Client: A phenylalanine sits among leucines at this site on a non-canonical purine NTP pyrophosphatase (RdgB/HAM1 family) from Candidatus Lambdaproteobacteria.

The target is: MKPKRLLLITGNRGKAAEFQSLLGGLELAHKRIDLIEIQSLDAQEIGLHKAKEALSQLNEQEKLRYDAVLTDDTSLRFLSLGGFPGALVKPCLDALGPAGLANLLIDKSKEAEALCLLSLGLVKTGEVLQFEGLVPGQIGPPQGDQGFGWDAIFYPQGQNLSYAQLSSDQKNQISHRTLAVKALQAWLG

The starting minibinder is: DDDDDDDDDSGKSARKARKKLKQIKSILEMLEEFHKSGEMSSALYKIVKSIFEGVYDSTKKKLKKLQ

Predicted starting complex, target first:
Amino acid sequence: MKPKRLLLITGNRGKAAEFQSLLGGLELAHKRIDLIEIQSLDAQEIGLHKAKEALSQLNEQEKLRYDAVLTDDTSLRFLSLGGFPGALVKPCLDALGPAGLANLLIDKSKEAEALCLLSLGLVKTGEVLQFEGLVPGQIGPPQGDQGFGWDAIFYPQGQNLSYAQLSSDQKNQISHRTLAVKALQAWLG
Amino acid sequence: DDDDDDDDDSGKSARKARKKLKQIKSILEMLEEFHKSGEMSSALYKIVKSIFEGVYDSTKKKLKKLQ
């Protein structure tokens, strides 16, 4: 039985809104759970641990209400820095801001990759499945006022605009999150 | 952050600066652990550490002026 009732674990309202838009065919609720996250450069390891932790924190009513938990781990990989910040992008962004994060690449290649890793934890079995979306691009000066996080400095390949200069609809056509959702939807059938 | 340039509330600005110092220190600790484990090369570690140390020093100077 494929899950139909998902609980997205996020405190990020921008992520929640994007997932609601992208997953309109599923019953999707969201909840902030303060998960203990392992420190790793490996998004798959972080995602596996987060999904298992989220499953362990569901109460009995939630286990009856939902078929799966869904976690999202975002990485922004700077290729000239061996993939750094990678999964550490959130703490780096919080400390440096978008311009400061972009300045890690001063005098270096601007090649970057945006990665969305979805981890789906099945309530009945405890099994965790993972789905990836990867968008290559370039880091540039902060531009635009749409989106969230580091959107203003990421210029996806094939675009002359940052994620933050794209409308919500435009971003959702091409984003790393959209690609990960498509992989999940393909598995759902 | 846009809030780092706003000095119209010294108490709020000092609190933000202290938070930023803690965040940078935590990142520097993680970088050291990744370097010790071999997950991060010495060349990359030196570059990234130097940048975060610079931001730390700049933020520390800003906090000192607010106190």

How do they meet?

Consultant: That phenylalanine, target F84, touches binder L31 on helix 1, M40 in the connecting loop, and V48 and F52 on helix 2. Every structure and binding effect here is computed, with nothing measured. Each design modifies the best so far, called the template.

Client: What do E39W and M40N do?

Consultant: They bring a large predicted loss. The binder can no longer be placed reliably. Losing methionine's contact with target F84 may matter, but so may the bulky tryptophan.

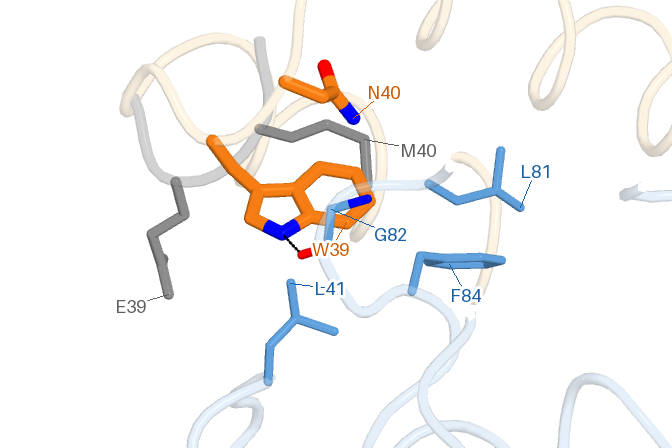
E39W and M40N near target L41, L81, G82 and F84, with old side chains gray, new ones orange and target residues blue. Dashes in these pictures mark polar contacts in a single prediction; a bond that most other predictions lack is treated as absent in the text.

Client: And M30T, L44I and V55G?

Consultant: The calculation strongly disfavors them. Binder T30 hydrogen-bonds to target Q39 but gives up L88, while glycine loses target L96. Binder I44 still meets target L81, so lost packing at the other two positions seems the likelier cause.

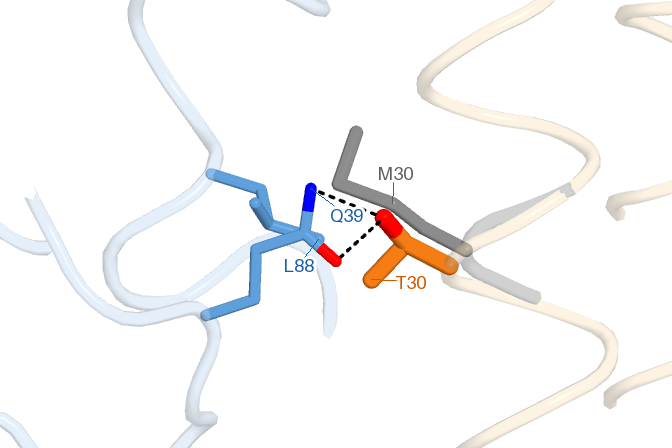
M30T beside target Q39 and L88.

Client: What about E39D with I51V?

Consultant: The predicted effect is strongly negative. Aspartate drops a marginal contact with target L41, and valine still reaches target L104. These small changes leave the result unexplained.

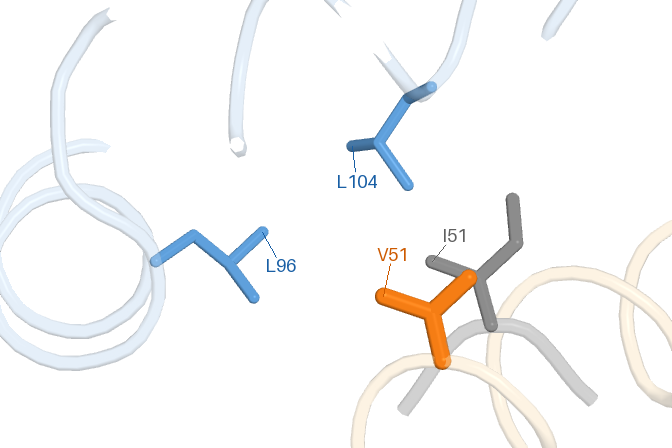
I51V with target L96 and L104.

Client: How do F34Y and F52Q fare?

Consultant: They are predicted to be highly deleterious, and no dependable binding mode emerges. In the template, F34 rests against target S40, L41 and L88, and F52 against target F84, C92 and L96. Added polarity may suit these largely greasy surfaces poorly.

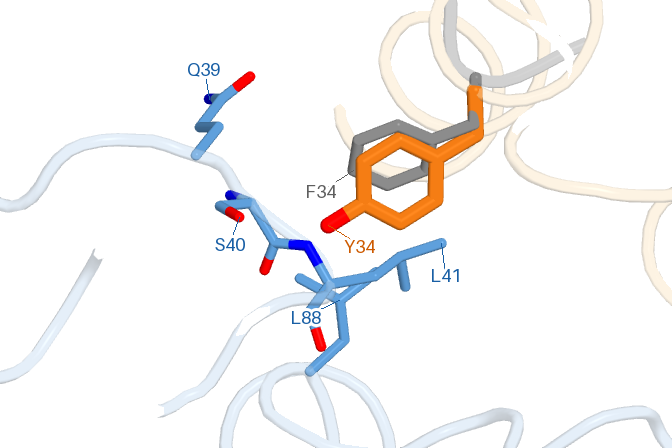
F34Y, superimposed on the template's pose, with target Q39, S40, L41 and L88.

Client: Suppose we combine L31Y, E39S and F52A?

Consultant: Another large predicted loss follows, with the binder's placement uncertain. Binder L31 and F52 both touch target F84, so enlarging one and truncating the other could spoil that fit.

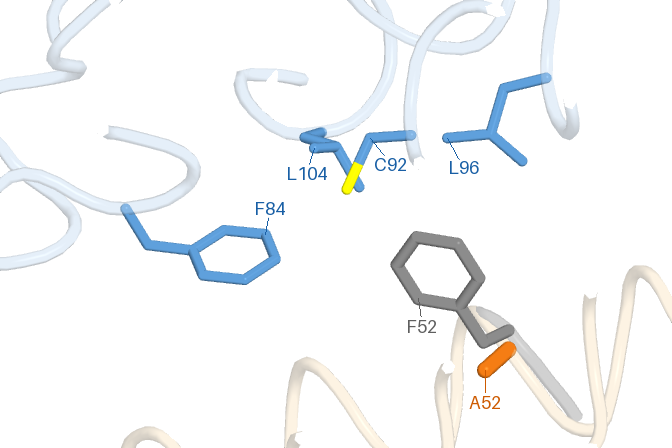
F52A, overlaid on the template's pose, with target F84, C92, L96 and L104.

Client: What about Q23L, I47E and V48I?

Consultant: This design gives a predicted gain and becomes the template. Binder L23 keeps target A95 and adds D94. Binder E47 forms a salt bridge with target K108, which isoleucine only grazed, and I48 stays against target F84. Charge pairing and wider packing may both help, though neither is isolated.

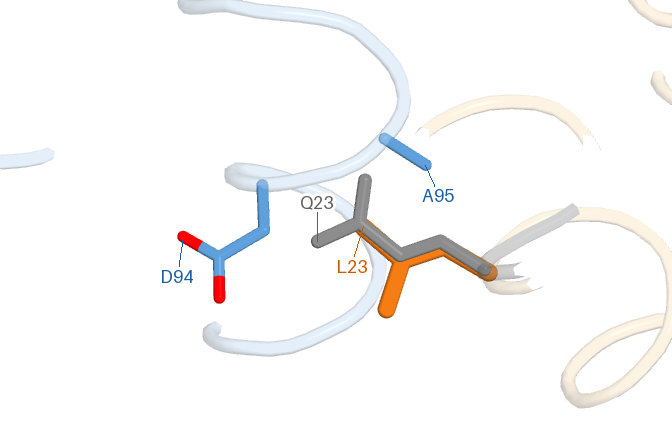
Q23L beside target D94 and A95.

Client: And F34Y with F52W?

Consultant: The pair is strongly disfavored by the calculation. Tyrosine loses target Q39, while tryptophan trades target L104 for C92 and A95. Binder I48 even gains target L81, so exact fit seems to matter more than extra contact.

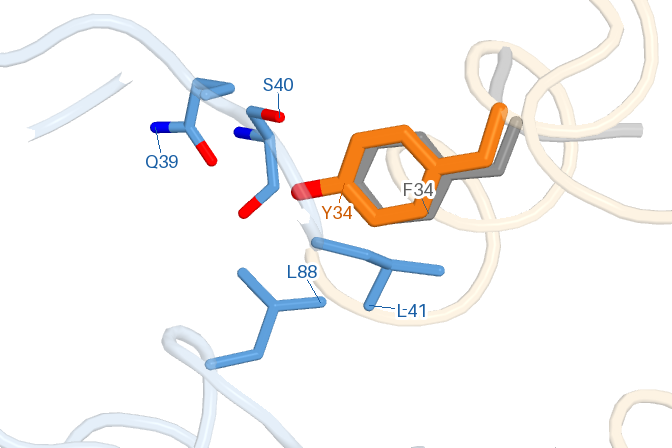
F34Y among target Q39, S40, L41 and L88.

Client: What happens with D8T, S10V and Q67E?

Consultant: They are predicted to be neutral, and the template stays. These positions near the binder's ends make no lasting target contact before or after.

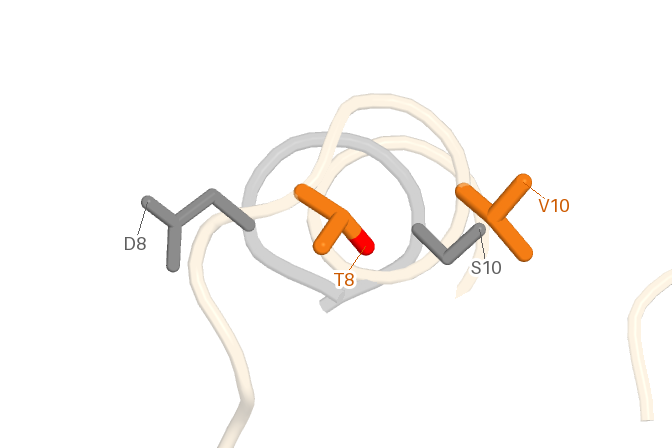
D8T and S10V, with no target residue near enough to draw.

Client: How about F34R, E47Q and I48L?

Consultant: The predicted effect is strongly negative, leaving no trustworthy pose. Arginine puts charge where a ring met target L41 and L88, and glutamine cannot form the salt bridge to target K108. Either could hurt.

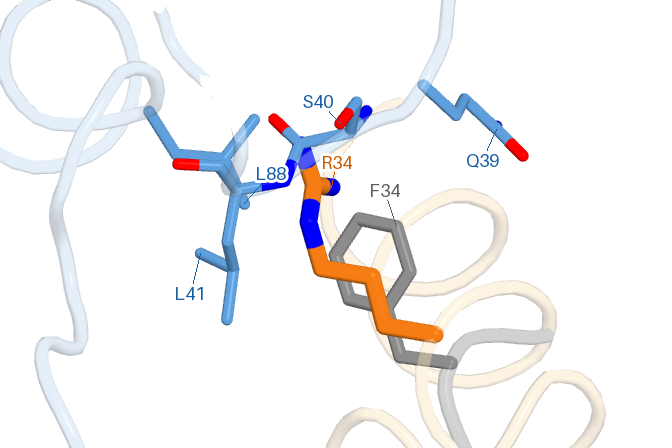
F34R with target Q39, S40, L41 and L88.

Client: And F34D, E47D and V55F?

Consultant: They produce a large predicted loss. Binder D47 keeps the salt bridge and F55 meets target L96 more fully, but D34 retains only target L41, losing Q39, S40 and L88. The missing ring at 34 is a plausible cause.

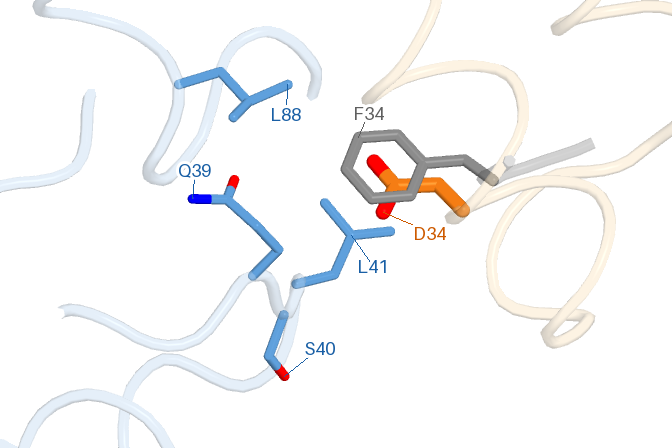
F34D with target Q39, S40, L41 and L88.

Client: What do K20A and L31N do?

Consultant: They are predicted to be highly deleterious. Both thin out helix 1's contacts: alanine only brushes target A95, where lysine packed, and asparagine lets go of target F84. A small polar amide probably replaces leucine poorly against that ring.

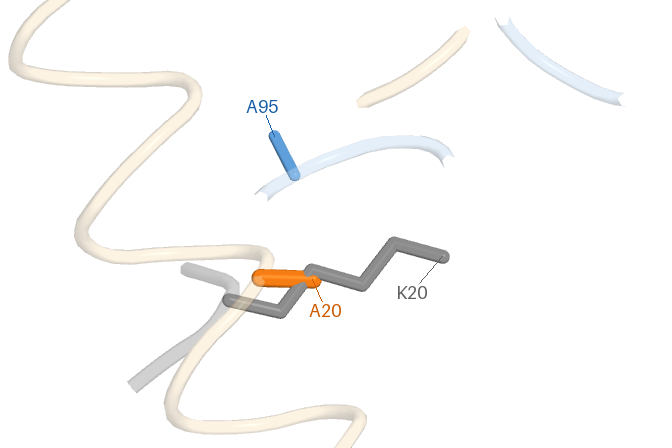
K20A beside target A95.

Client: What about L23E and M30I?

Consultant: The calculation disfavors them. Binder E23 moves from target D94 and A95 onto P91, but its charge stays near D94, suggesting repulsion. Binder I30 keeps target L88 without Q39, and binder F52 swaps target L104 for C92.

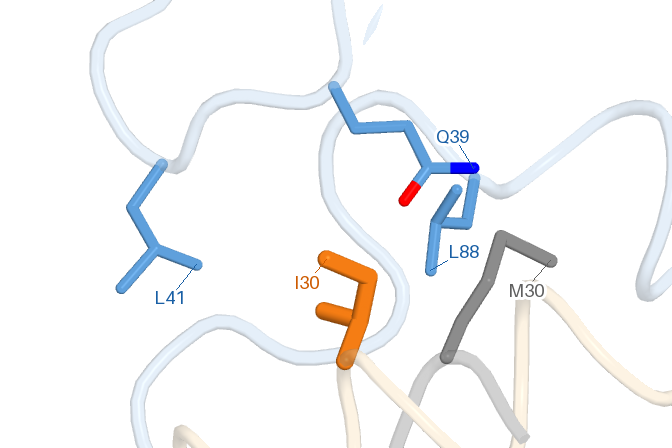
M30I near target Q39, L41 and L88.

Client: And E39N, L44A and V55Y?

Consultant: The predicted loss is large. Asparagine removes a like charge near target E45, and tyrosine lies against target L96, but alanine hardly reaches target L81. That lost packing, or the bulk at 55, may outweigh any electrostatic relief.

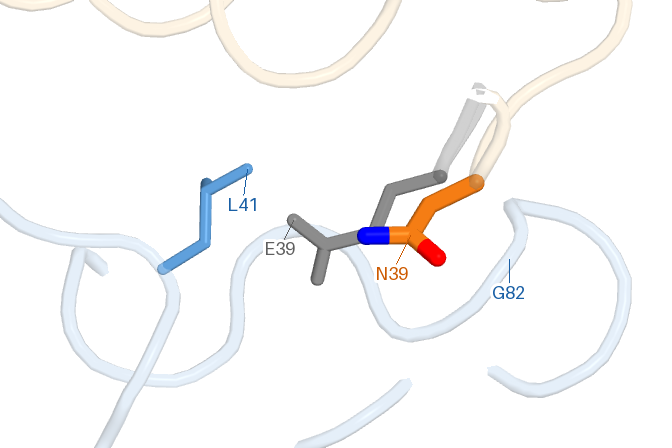
E39N near target L41 and G82, with the old binder overlaid on the new pose.

Client: How do L23I, L31F and F34Y fare?

Consultant: Their predicted effect is strongly negative. Binder I23 loses target D94, and Y34 holds only target L41. Binder F31 keeps target F84 and F52 gains target C92, which apparently cannot compensate.

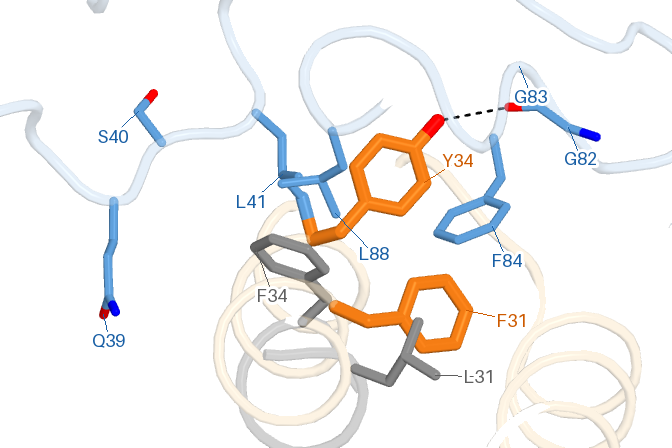
F34Y and L31F with target Q39, S40, L41, G82, G83, F84 and L88.

Client: What about M30F with F34L?

Consultant: They are predicted to be deleterious, and the binder shifts. Its F30 meets target L41 and L88 instead of Q39 and L88, while L34 leaves the old ring's contacts and merely grazes target F84. A ring one turn earlier seems an imperfect substitute.

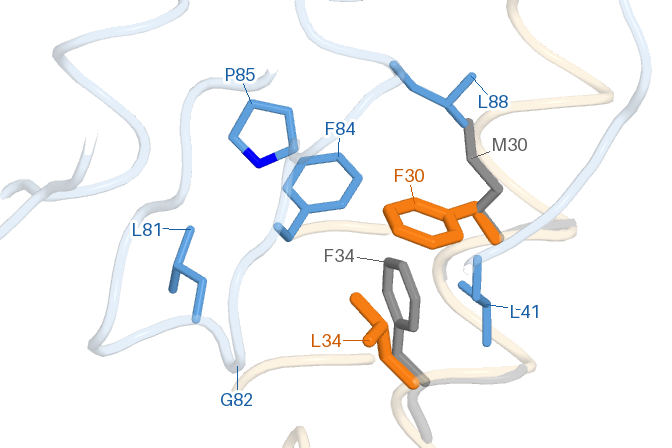
M30F and F34L with target L41, L81, G82, F84, P85 and L88, the old binder superimposed on the new pose.

Client: And I24W, I27V and L31V?

Consultant: The calculation strongly disfavors them and finds no reliable arrangement. The valines shorten side chains that touched target C92 and F84, while tryptophan adds bulk near target A95. Helix 1 may no longer sit flush.

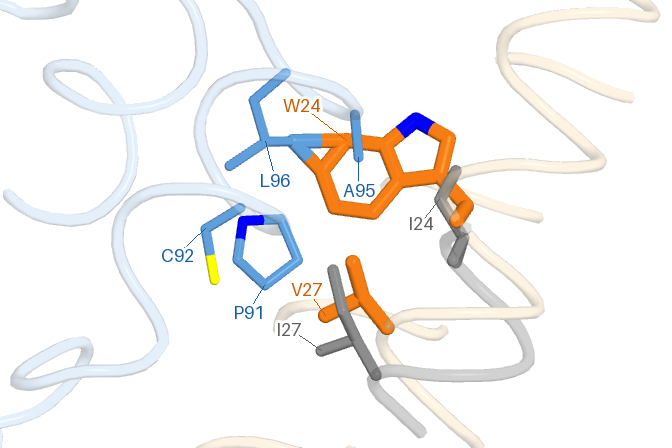
I27V and I24W near target P91, C92, A95 and L96.

Client: What do K20Q and L31F give?

Consultant: A large predicted loss. Binder Q20 stays against target A95 and hydrogen-bonds to its backbone, and F31 still meets target F84. However, binder I27 loses target C92 and binder F52 loses target L104, perhaps because the larger residue at 31 disturbs its neighbors.

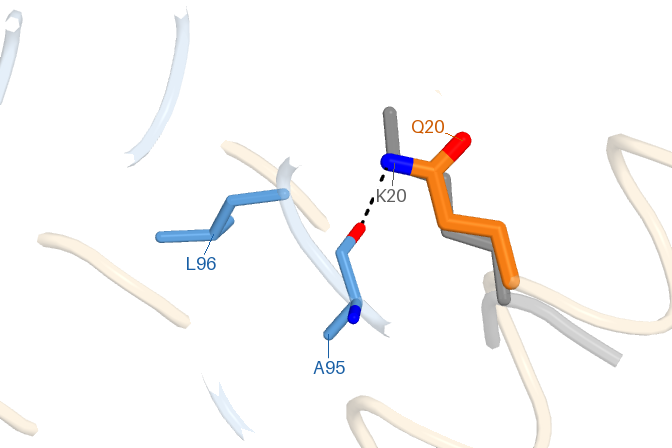
K20Q beside target A95 and L96.

Client: And I48V with I51L?

Consultant: They are predicted to be beneficial and enter the template. Binder V48, the original residue, keeps target F84. Binder L51 nestles against target L81 and L104, where isoleucine only skimmed L104, and E47 also gains target L81. Leucine's shape plausibly fits better, although the two mutations are not separated.

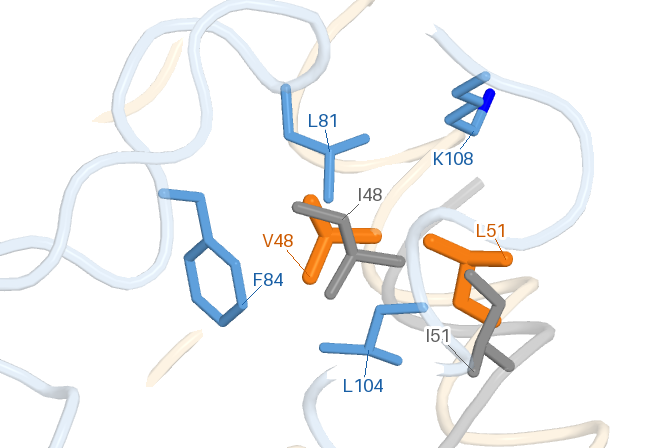
I51L and I48V with target L81, F84, L104 and K108.

Client: Which design is best overall?

Consultant: That one, with a large predicted gain over the start. It carries Q23L, I47E and I51L: DDDDDDDDDSGKSARKARKKLKLIKSILEMLEEFHKSGEMSSALYKEVKSLFEGVYDSTKKKLKKLQ

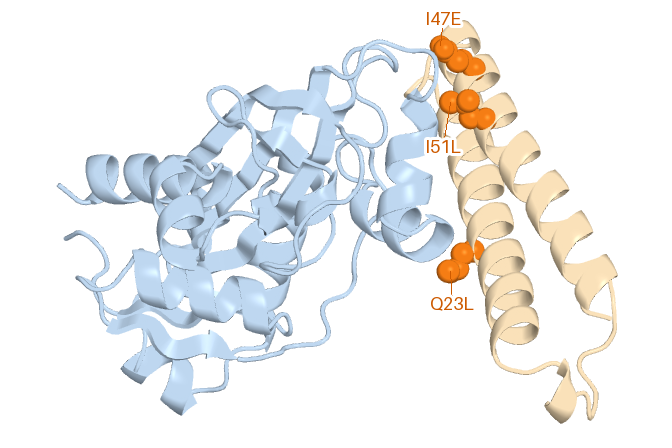
The final complex, with the target pale blue, the binder pale orange and side chains that differ from the start as orange spheres.

Client: So what does this target want?

Consultant: The predictions favor closely fitted hydrophobic side chains: binder L31, V48 and F52 around target F84, and binder F34 against target Q39, S40, L41 and L88. They favor leucines at 44 and 51 beside target L81, leucine at 23 by target D94 and A95, and glutamate at 47 to pair with target K108.

They argue against replacing binder F34 or F52, even with other aromatics, changing L31, shrinking the side chains that do the packing, or placing an acid near target D94. Because mutations come in groups, each single-position preference remains an inference.